# Side-chain changes in a nanobody against a SnoaL-like protein

The target was a SnoaL-like protein from the Rhizobium/Agrobacterium group.

Target sequence: MAYRQPQNLQVIRPVQVLPETIDDFFTALNDEDLAGVVRGFASDAVINDQMQELSGIEEIIGWAEQDIIGFHVRAAILDTRLRPSGAIVSAKITGDFNAPGLPEPLIMLFYFVLSDNLIDQLIILRSGV

Starting nanobody, numbered sequentially along the chain: EVQLLESGGGEVQPGGSLRLSCAASGFTLSGYTMSWYRQAPGKQREWVSTILYDGDTFYAESVKGRFTISRDNAKNTLYLQMSSLRAEDTAVYYCAKIRKRSPDSNHRFYNYWGQGTLVTVKP

Here is the predicted structure of the unmutated complex.
Amino acid sequence: MAYRQPQNLQVIRPVQVLPETIDDFFTALNDEDLAGVVRGFASDAVINDQMQELSGIEEIIGWAEQDIIGFHVRAAILDTRLRPSGAIVSAKITGDFNAPGLPEPLIMLFYFVLSDNLIDQLIILRSGV
Amino acid sequence: EVQLLESGGGEVQPGGSLRLSCAASGFTLSGYTMSWYRQAPGKQREWVSTILYDGDTFYAESVKGRFTISRDNAKNTLYLQMSSLRAEDTAVYYCAKIRKRSPDSNHRFYNYWGQGTLVTVKP
Repeated sequence: MAYRQPQNLQVIRPVQVLPETIDDFFTALNDEDLAGVVRGFASDAVINDQMQELSGIEEIIGWAEQDIIGFHVRAAILDTRLRPSGAIVSAKITGDFNAPGLPEPLIMLFYFVLSDNLIDQLIILRSGV
Repeated sequence: EVQLLESGGGEVQPGGSLRLSCAASGFTLSGYTMSWYRQAPGKQREWVSTILYDGDTFYAESVKGRFTISRDNAKNTLYLQMSSLRAEDTAVYYCAKIRKRSPDSNHRFYNYWGQGTLVTVKP
């Protein structure tokens, strides 16, 4: 049994449709639309951005304004994996952050958990290589 | 120097309405995301509402549908229109300017607010 390629890989994939809430998040992020970035989150949502936890819409507004929009962050989606209650998104990240030692390209994984079509949890981690 | 002055508090019966004002000086309010907080006796300060610099608004679940945040850029003033007031809305209300997160702080965004205005909802 040859195991060089997982069975679920296809040469021509169907267009992977993200849940609207997640698609809107990345659209808003790339458009620097602060309200759009925040709008998809539940009022009690939690973000773990690497080593920092943000809880509730108030802290998420601050994060979106200062750490996303404030650094002109862009995300180019590389891969998506749908999950029953959300998605895992791999994206190339660029922005005006001044952090020496970041890999080039910077690849991040976004683990979304949705509840009632709102983001209930978002975990953002650097892709290990 | 940045200053924020809240006014418009008072006593009101349950179901009543009040409009709070926050006069800003030392900066142009329209360029900043602005918030209302409240603190009831013996409780921690609680977020109420935020208006973004682009005009979009967000509300705590406890006040959604009853409170409206707005601003008048010509008067450099932030407002909170409160309606359908309840006993649990009794608190000192503060307006706040969102500040940049400190490098040595995990999630402390609001250290600048006025002296507050007292809202009392009586039976």

All structures and effects on binding were computed with a model, not measured.

## H to R at position 107

The first candidate changed H to R at position 107 in the nanobody's CDR3, where the histidine had no persistent contact with the target. Predicted binding was essentially unchanged, and the starting design remained the current lead. The arginine found no steady partner either, which probably explained the indifference, although nanobody K100 lost its packing against target Q66.

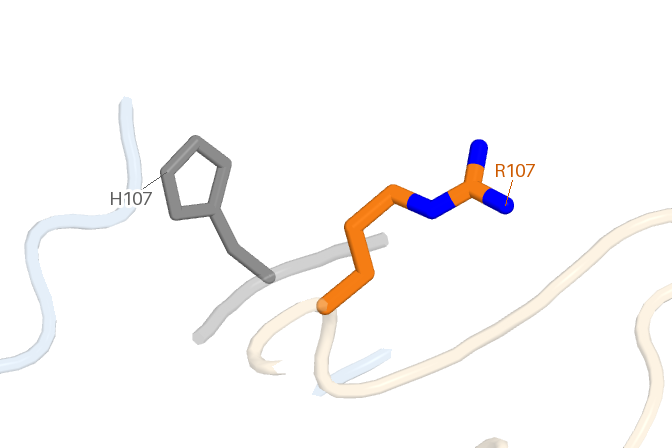
H to R at position 107, with the old binder laid onto the new pose, the old side chain gray and the new one orange; target residues, blue in close-ups, were too distant to draw. Each close-up shows one of several predicted models, with close polar atoms joined by dashes; a bond that most other predictions lack is treated as absent in the text.

## F to A at position 58

In CDR2, F58 rested against target A35, V38, R39 and I61. Changing it to A was predicted to diminish binding sharply, and the candidate was dropped. No reliable pose emerged. Alanine retains only a methyl group, so it probably left this largely nonpolar helical patch uncovered.

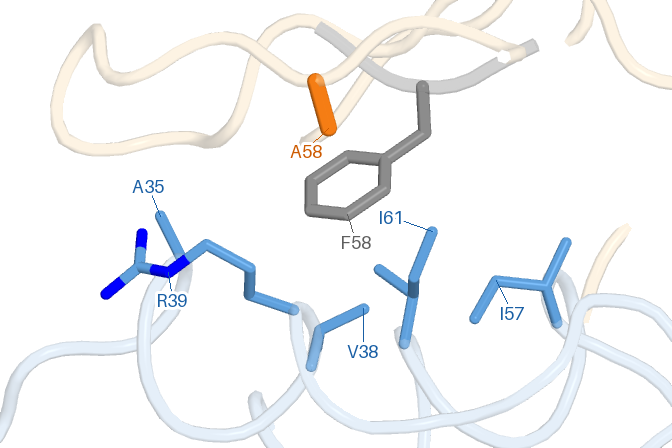
F to A at position 58, with target A35, V38, R39, I57 and I61.

## D to S at position 56

D56 in CDR2 lay against target A35 and formed a salt bridge with target R39. With S in its place the modelled interface improved, and this candidate became the current lead. The serine only grazed those two residues. Elsewhere, framework E61 gained a hydrogen bond to target S43, while CDR3 R101 lost one to target Q52. An exposed salt bridge may barely repay the cost of stripping water from its charges, which could explain why a small neutral residue was preferred.

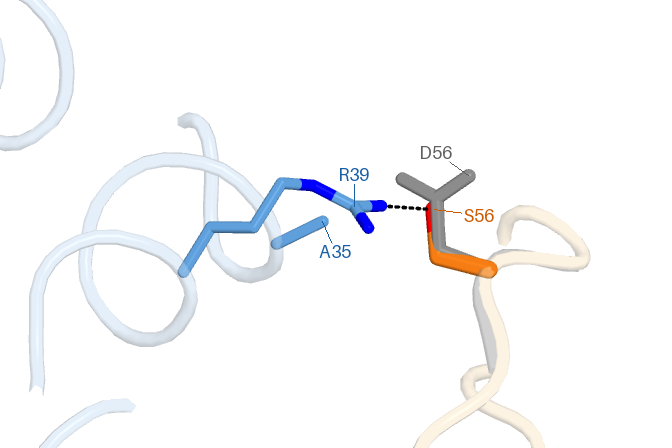
D to S at position 56, with target A35 and R39.

## F to I at position 58

This candidate changed F to I at position 58, whose ring contacted target A35, V38, R39, I57 and I61 in the current lead. The change was predicted to destabilize the complex severely and was not kept. The nanobody could not be placed with confidence. Hydrophobicity alone appeared insufficient, perhaps because a short, branched side chain could not span the surface covered by a flat ring.

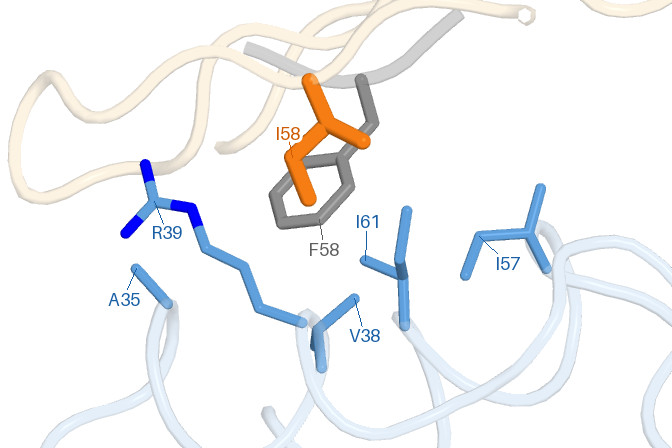
F to I at position 58, beside target A35, V38, R39, I57 and I61.

## T to Y at position 50

T50 in CDR2, which sat against target I61, was changed to Y. The modelled interface deteriorated greatly, so threonine stayed. There was no dependable pose to inspect, but a bulky phenol ring plausibly did not fit where a small side chain already met the target helix.

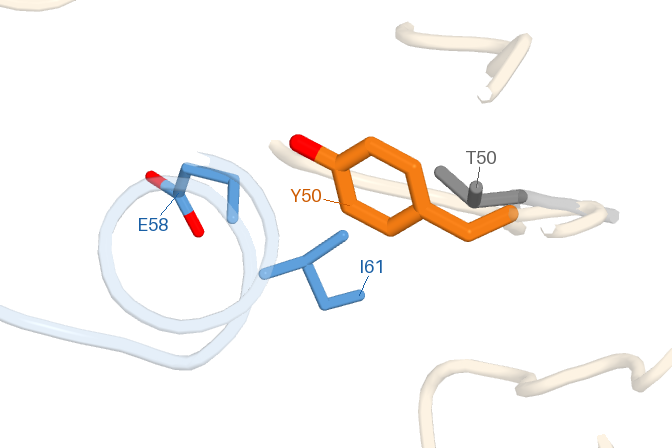
T to Y at position 50, with target E58 and I61.

## L to D at position 52

The CDR2 residue L52 made nonpolar contact with target L34 and A35. A change to D brought a large predicted loss of binding and was discarded. The binding mode became uncertain. The likely cost was placing a charged carboxylate against side chains that could offer it no hydrogen bonds.

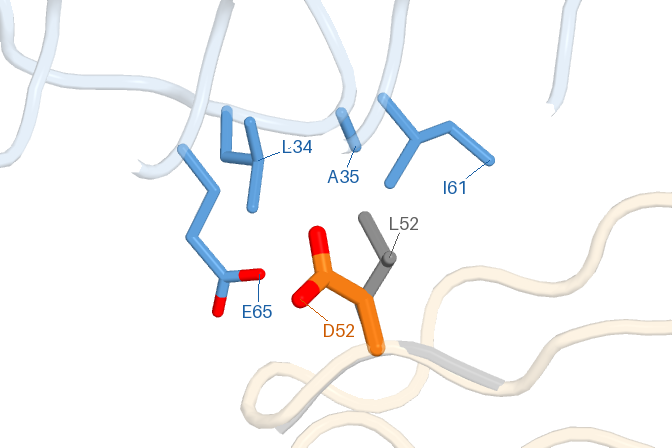
L to D at position 52, laid onto the earlier design's pose, with target L34, A35, I61 and E65.

## Y to M at position 53, F to Y at position 58 and K to R at position 100

Three changes were combined here. In CDR2, Y53 had touched target L34 and E65, and F58 had covered the patch around target V38; in CDR3, K100 had leaned on target Q66. Together the changes were predicted to diminish binding, and none was retained.

The pose shifted, and nanobody E61 lost its hydrogen bond to target S43. M53 had no lasting contact, and R100 only brushed target Q66 and G70. Y58 still met target V38, I57 and I61 but no longer A35 or R39. Its added hydroxyl may have displaced the ring, although the loss could not be assigned to one change.

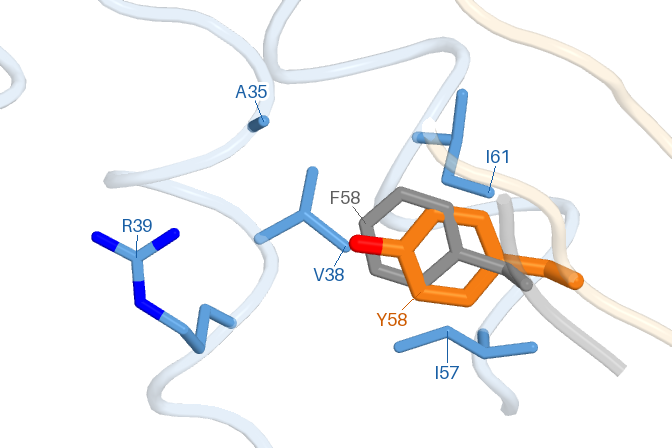
F to Y at position 58, with target A35, V38, R39, I57 and I61.

## L to Y at position 52

L52, the CDR2 neighbour of target L34 and A35, was next changed to Y. This was predicted to destabilize the complex strongly, and leucine was kept. No trustworthy pose was obtained. Taken with the aspartate result, this suggested a site that needed a nonpolar side chain of moderate size.

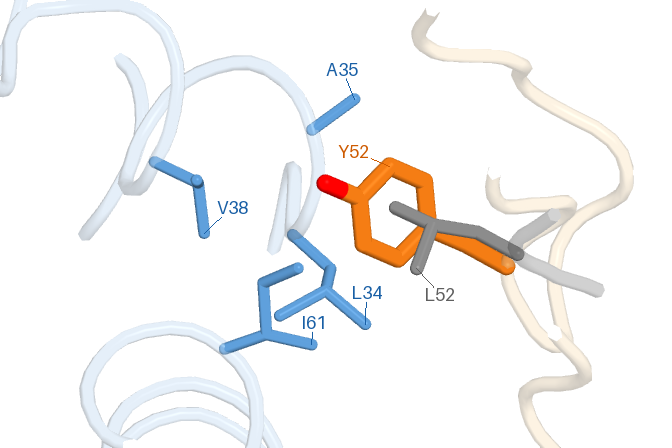
L to Y at position 52, with target L34, A35, V38 and I61.

## R to L at position 99, K to Y at position 100 and R to F at position 101

These three CDR3 residues all engaged target Q66, R99 and R101 through backbone hydrogen bonds and K100 through packing. When they became L, Y and F, the modelled interface deteriorated severely, and the current lead stood. The candidate had no well-defined pose. Trading three positive charges for hydrophobic groups probably suited the polar surface around target Q66 and D67 poorly, though the individual effects were not separated.

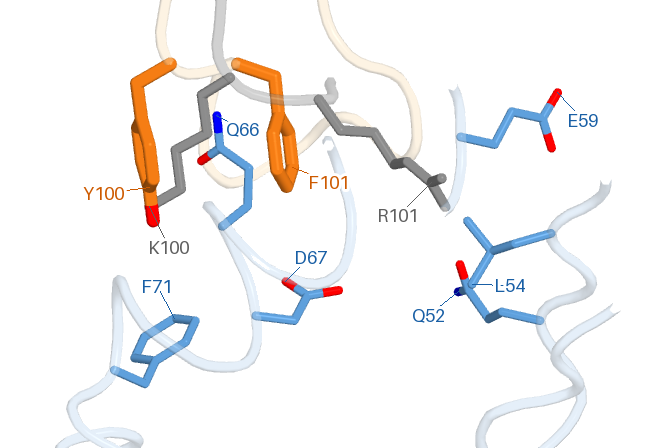
R to F at position 101 and K to Y at position 100, with target Q52, L54, E59, Q66, D67 and F71.

## S to D at position 56, R to Q at position 99 and H to G at position 107

Before these changes, S56 in CDR2 lightly touched target A35 and R39, while in CDR3 R99 made a backbone hydrogen bond to target Q66 and H107 had no regular partner. Predicted binding held about level, so the current lead was not replaced. D56 packed against target A35 without a salt bridge, and G107 stayed out of steady contact. Q99 preserved the backbone bond, which apparently did not require arginine. Opposing effects could also have cancelled.

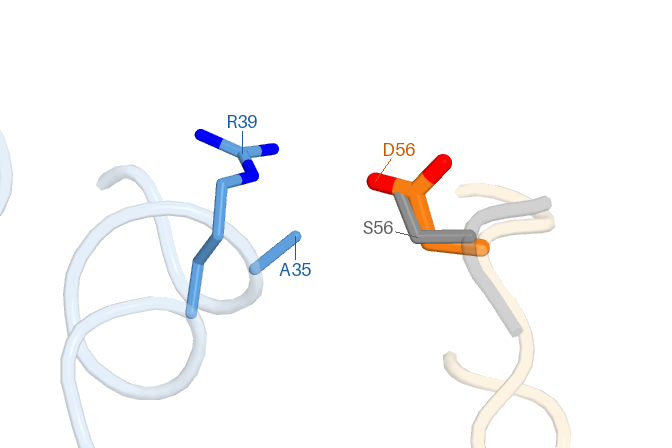
S to D at position 56, with target A35 and R39.

## K to M at position 100

K100 in CDR3, which lay along target Q66, was changed to M. The modelled interface deteriorated, and lysine was retained. The methionine packed against target E65 instead, and neighbouring R101 lost its backbone hydrogen bond to target Q66. Lysine may have helped position the loop, with its charge complementing this acidic stretch of helix.

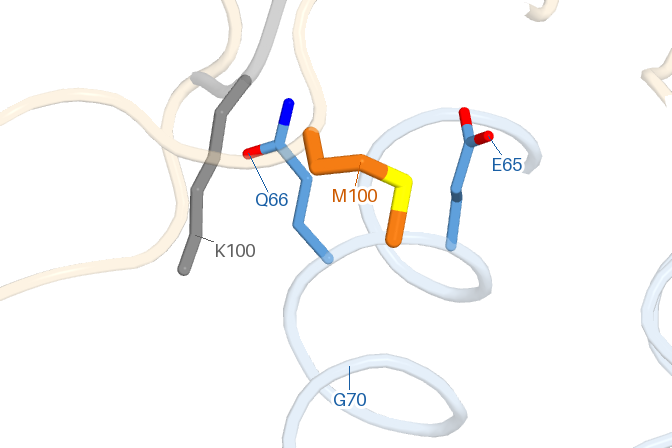
K to M at position 100, with target E65, Q66 and G70.

## S to E at position 56, R to L at position 101 and H to W at position 107

In the current lead, S56 skimmed target A35 and R39, R101 had a backbone hydrogen bond to target Q66, and H107 made no stable contact. The combined changes were predicted to diminish binding greatly and were rejected. Without a credible pose, the cause remained open. Removing a positive charge near target D67 was one possibility, as were the acid at 56 and the bulk at 107.

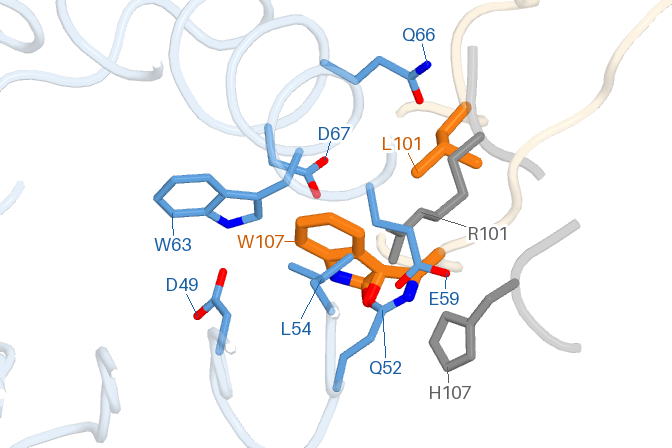
R to L at position 101 and H to W at position 107, with target residues including Q52, L54, W63, Q66 and D67.

## L to I at position 52, D to N at position 54 and F to N at position 58

All three changes fell in CDR2, where L52 contacted target L34 and A35, D54 sat near the like charge of target D33, and F58 spanned the patch around target V38 and I61. A marked destabilization of the complex was predicted, and the set was dropped. The model gave no convincing placement. Loss of the ring at 58 could have sufficed, given the alanine and isoleucine results, and might have masked any benefit from neutralizing D54.

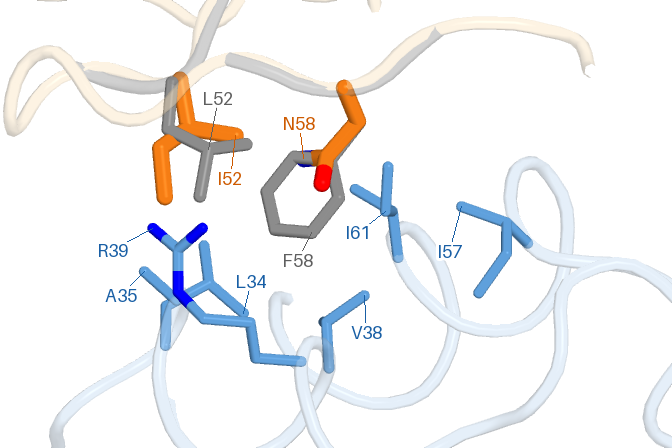
F to N at position 58 and L to I at position 52, laid onto the earlier design's pose, with target L34, A35, V38, R39, I57 and I61.

## Y to R at position 53

Y53 in CDR2 rested on target L34 and E65. Changing it to R was predicted to boost binding, and the candidate became the current lead, now carrying S56 and R53. The arginine made no persistent contact, so the contacts did not explain the gain. Longer-range attraction to acidic target residues such as E65 was a possible contributor.

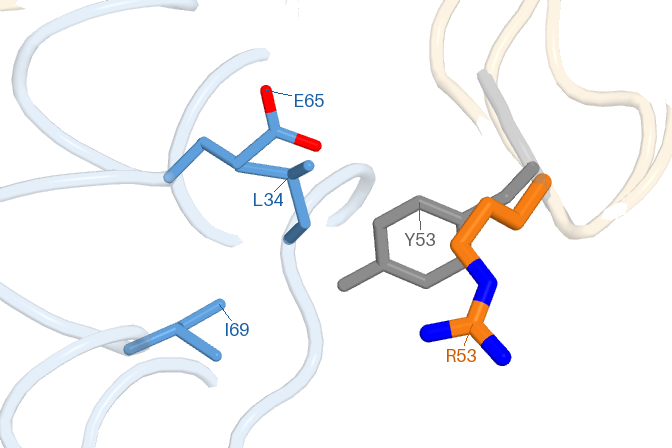
Y to R at position 53, with target L34, E65 and I69.

## S to D at position 56, I to F at position 98 and R to Q at position 99

Each residue changed here had made only glancing contact: S56 with target A35 and R39, and the CDR3 residues I98 and R99 with target Q66. The modelled interface deteriorated, and the changes were not carried forward. D56 packed against target A35 and formed a salt bridge with R39, F98 reached target G62 and E65, and Q99 had no steady partner. The added contacts thus brought no net benefit, and the responsible change was not isolated.

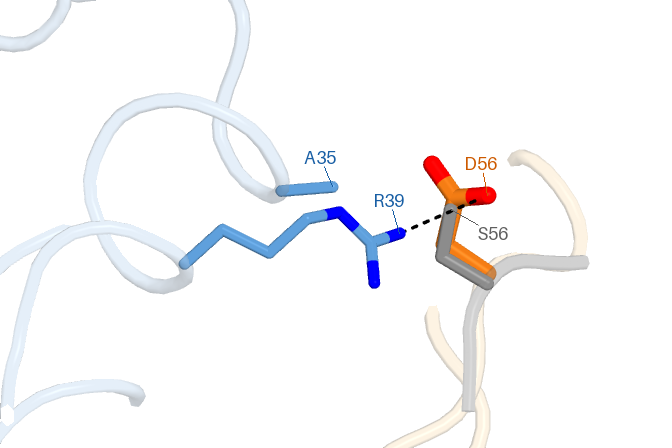
S to D at position 56, beside target A35 and R39.

## S to D at position 56

S56, at the fringe of target A35 and R39, was then changed to D on its own. This was predicted to diminish binding sharply, so serine stayed. The aspartate regained its packing on target A35 and its salt bridge to R39, and nanobody R53 gained a salt bridge to target E65. These contacts did not account for the loss. A desolvation cost was again plausible, but its size seemed to depend on the surrounding sequence, since the two combinations that restored D56 had fared less badly.

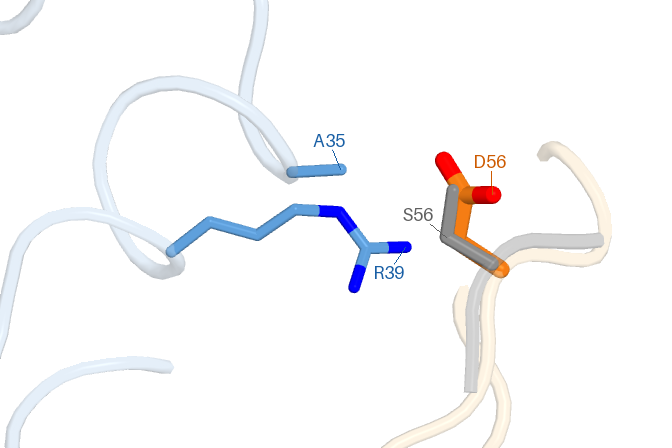
S to D at position 56, shown with target A35 and R39.

## I to M at position 98, R to E at position 99 and H to K at position 107

Within CDR3, I98 and R99 had only brushed target Q66, and H107 had no consistent contact. Changing them to M, E and K was predicted to stabilize the complex substantially, and all three entered the current lead.

M98 packed against target G62 and E65, E99 still just grazed target Q66, and K107 had no steady partner. Nanobody R108 also gained packing against target W63. Flexible methionine may have fitted the helix surface left open by glycine, or the loop may have settled differently as a whole. No single change could be credited, particularly as F98 had reached the same residues in a poorer candidate.

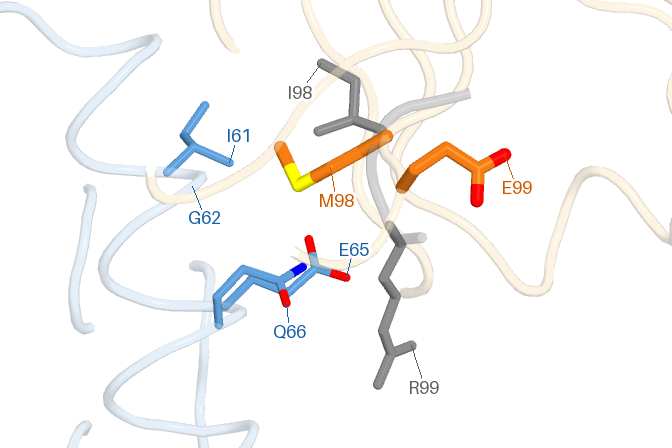
I to M at position 98 and R to E at position 99, with target I61, G62, E65 and Q66.

## R to K at position 101

R101 in CDR3, which formed a salt bridge with target D67 in the current lead, was changed to K. The modelled interface was about as good as before, and arginine was kept. Lysine made the same salt bridge, suggesting that positive charge mattered more here than the shape of the group carrying it.

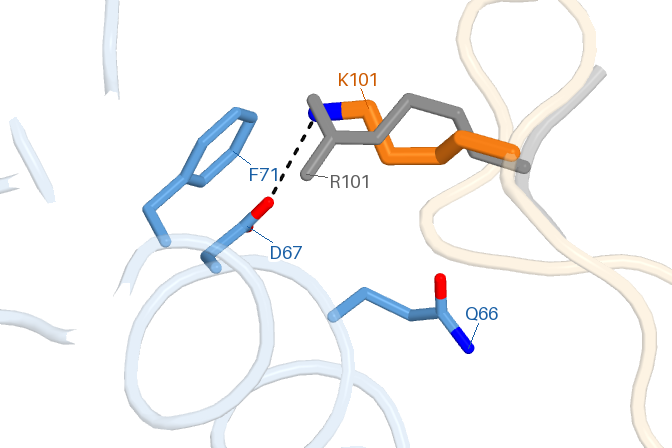
R to K at position 101, with target Q66, D67 and F71.

## The final design and the target's preferences

The best design carried Y to R at position 53, D to S at position 56, I to M at position 98, R to E at position 99 and H to K at position 107. Its interface was modelled with confidence and was predicted to be far better than that of the starting nanobody.

Final sequence: EVQLLESGGGEVQPGGSLRLSCAASGFTLSGYTMSWYRQAPGKQREWVSTILRDGSTFYAESVKGRFTISRDNAKNTLYLQMSSLRAEDTAVYYCAKMEKRSPDSNKRFYNYWGQGTLVTVKP

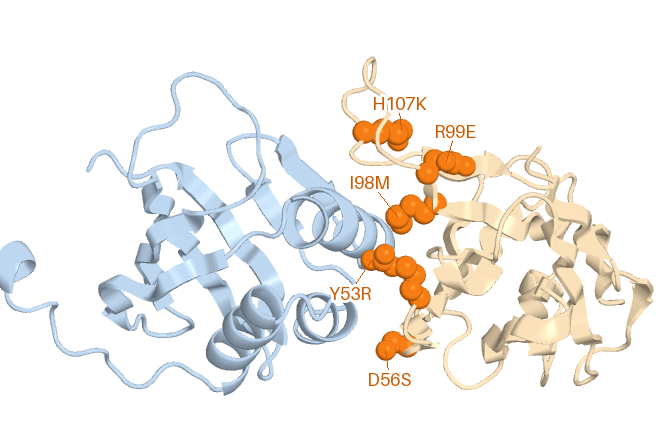
The whole final complex, with the target pale blue, the nanobody pale orange and the side chains that differ from the start as orange spheres.

The predictions favored a closely fitted CDR2 core on the target's helices: phenylalanine at 58 over target A35, V38, R39, I57 and I61, leucine at 52 against target L34 and A35, and a small residue at 50 against target I61. Around it, nanobody T33 hydrogen-bonded to target E65, Y37 and W47 met target E58, and F109 covered target G62, though none of these was varied.

In CDR3, the predictions favored lysine over methionine at 100, a positive residue at 101 facing target D67, and M98, E99 and K107 as a set, with R108 contacting target Q52, L54, W63 and D67. At the CDR2 rim they preferred arginine at 53 and serine at 56, despite sparse contacts. They disfavored removing the ring at 58, a bulky aromatic at 50 or 52, an acid at 52, and a hydrophobic run at 99 to 101. Aspartate at 56 was generally unfavorable too, even where it formed a modelled salt bridge.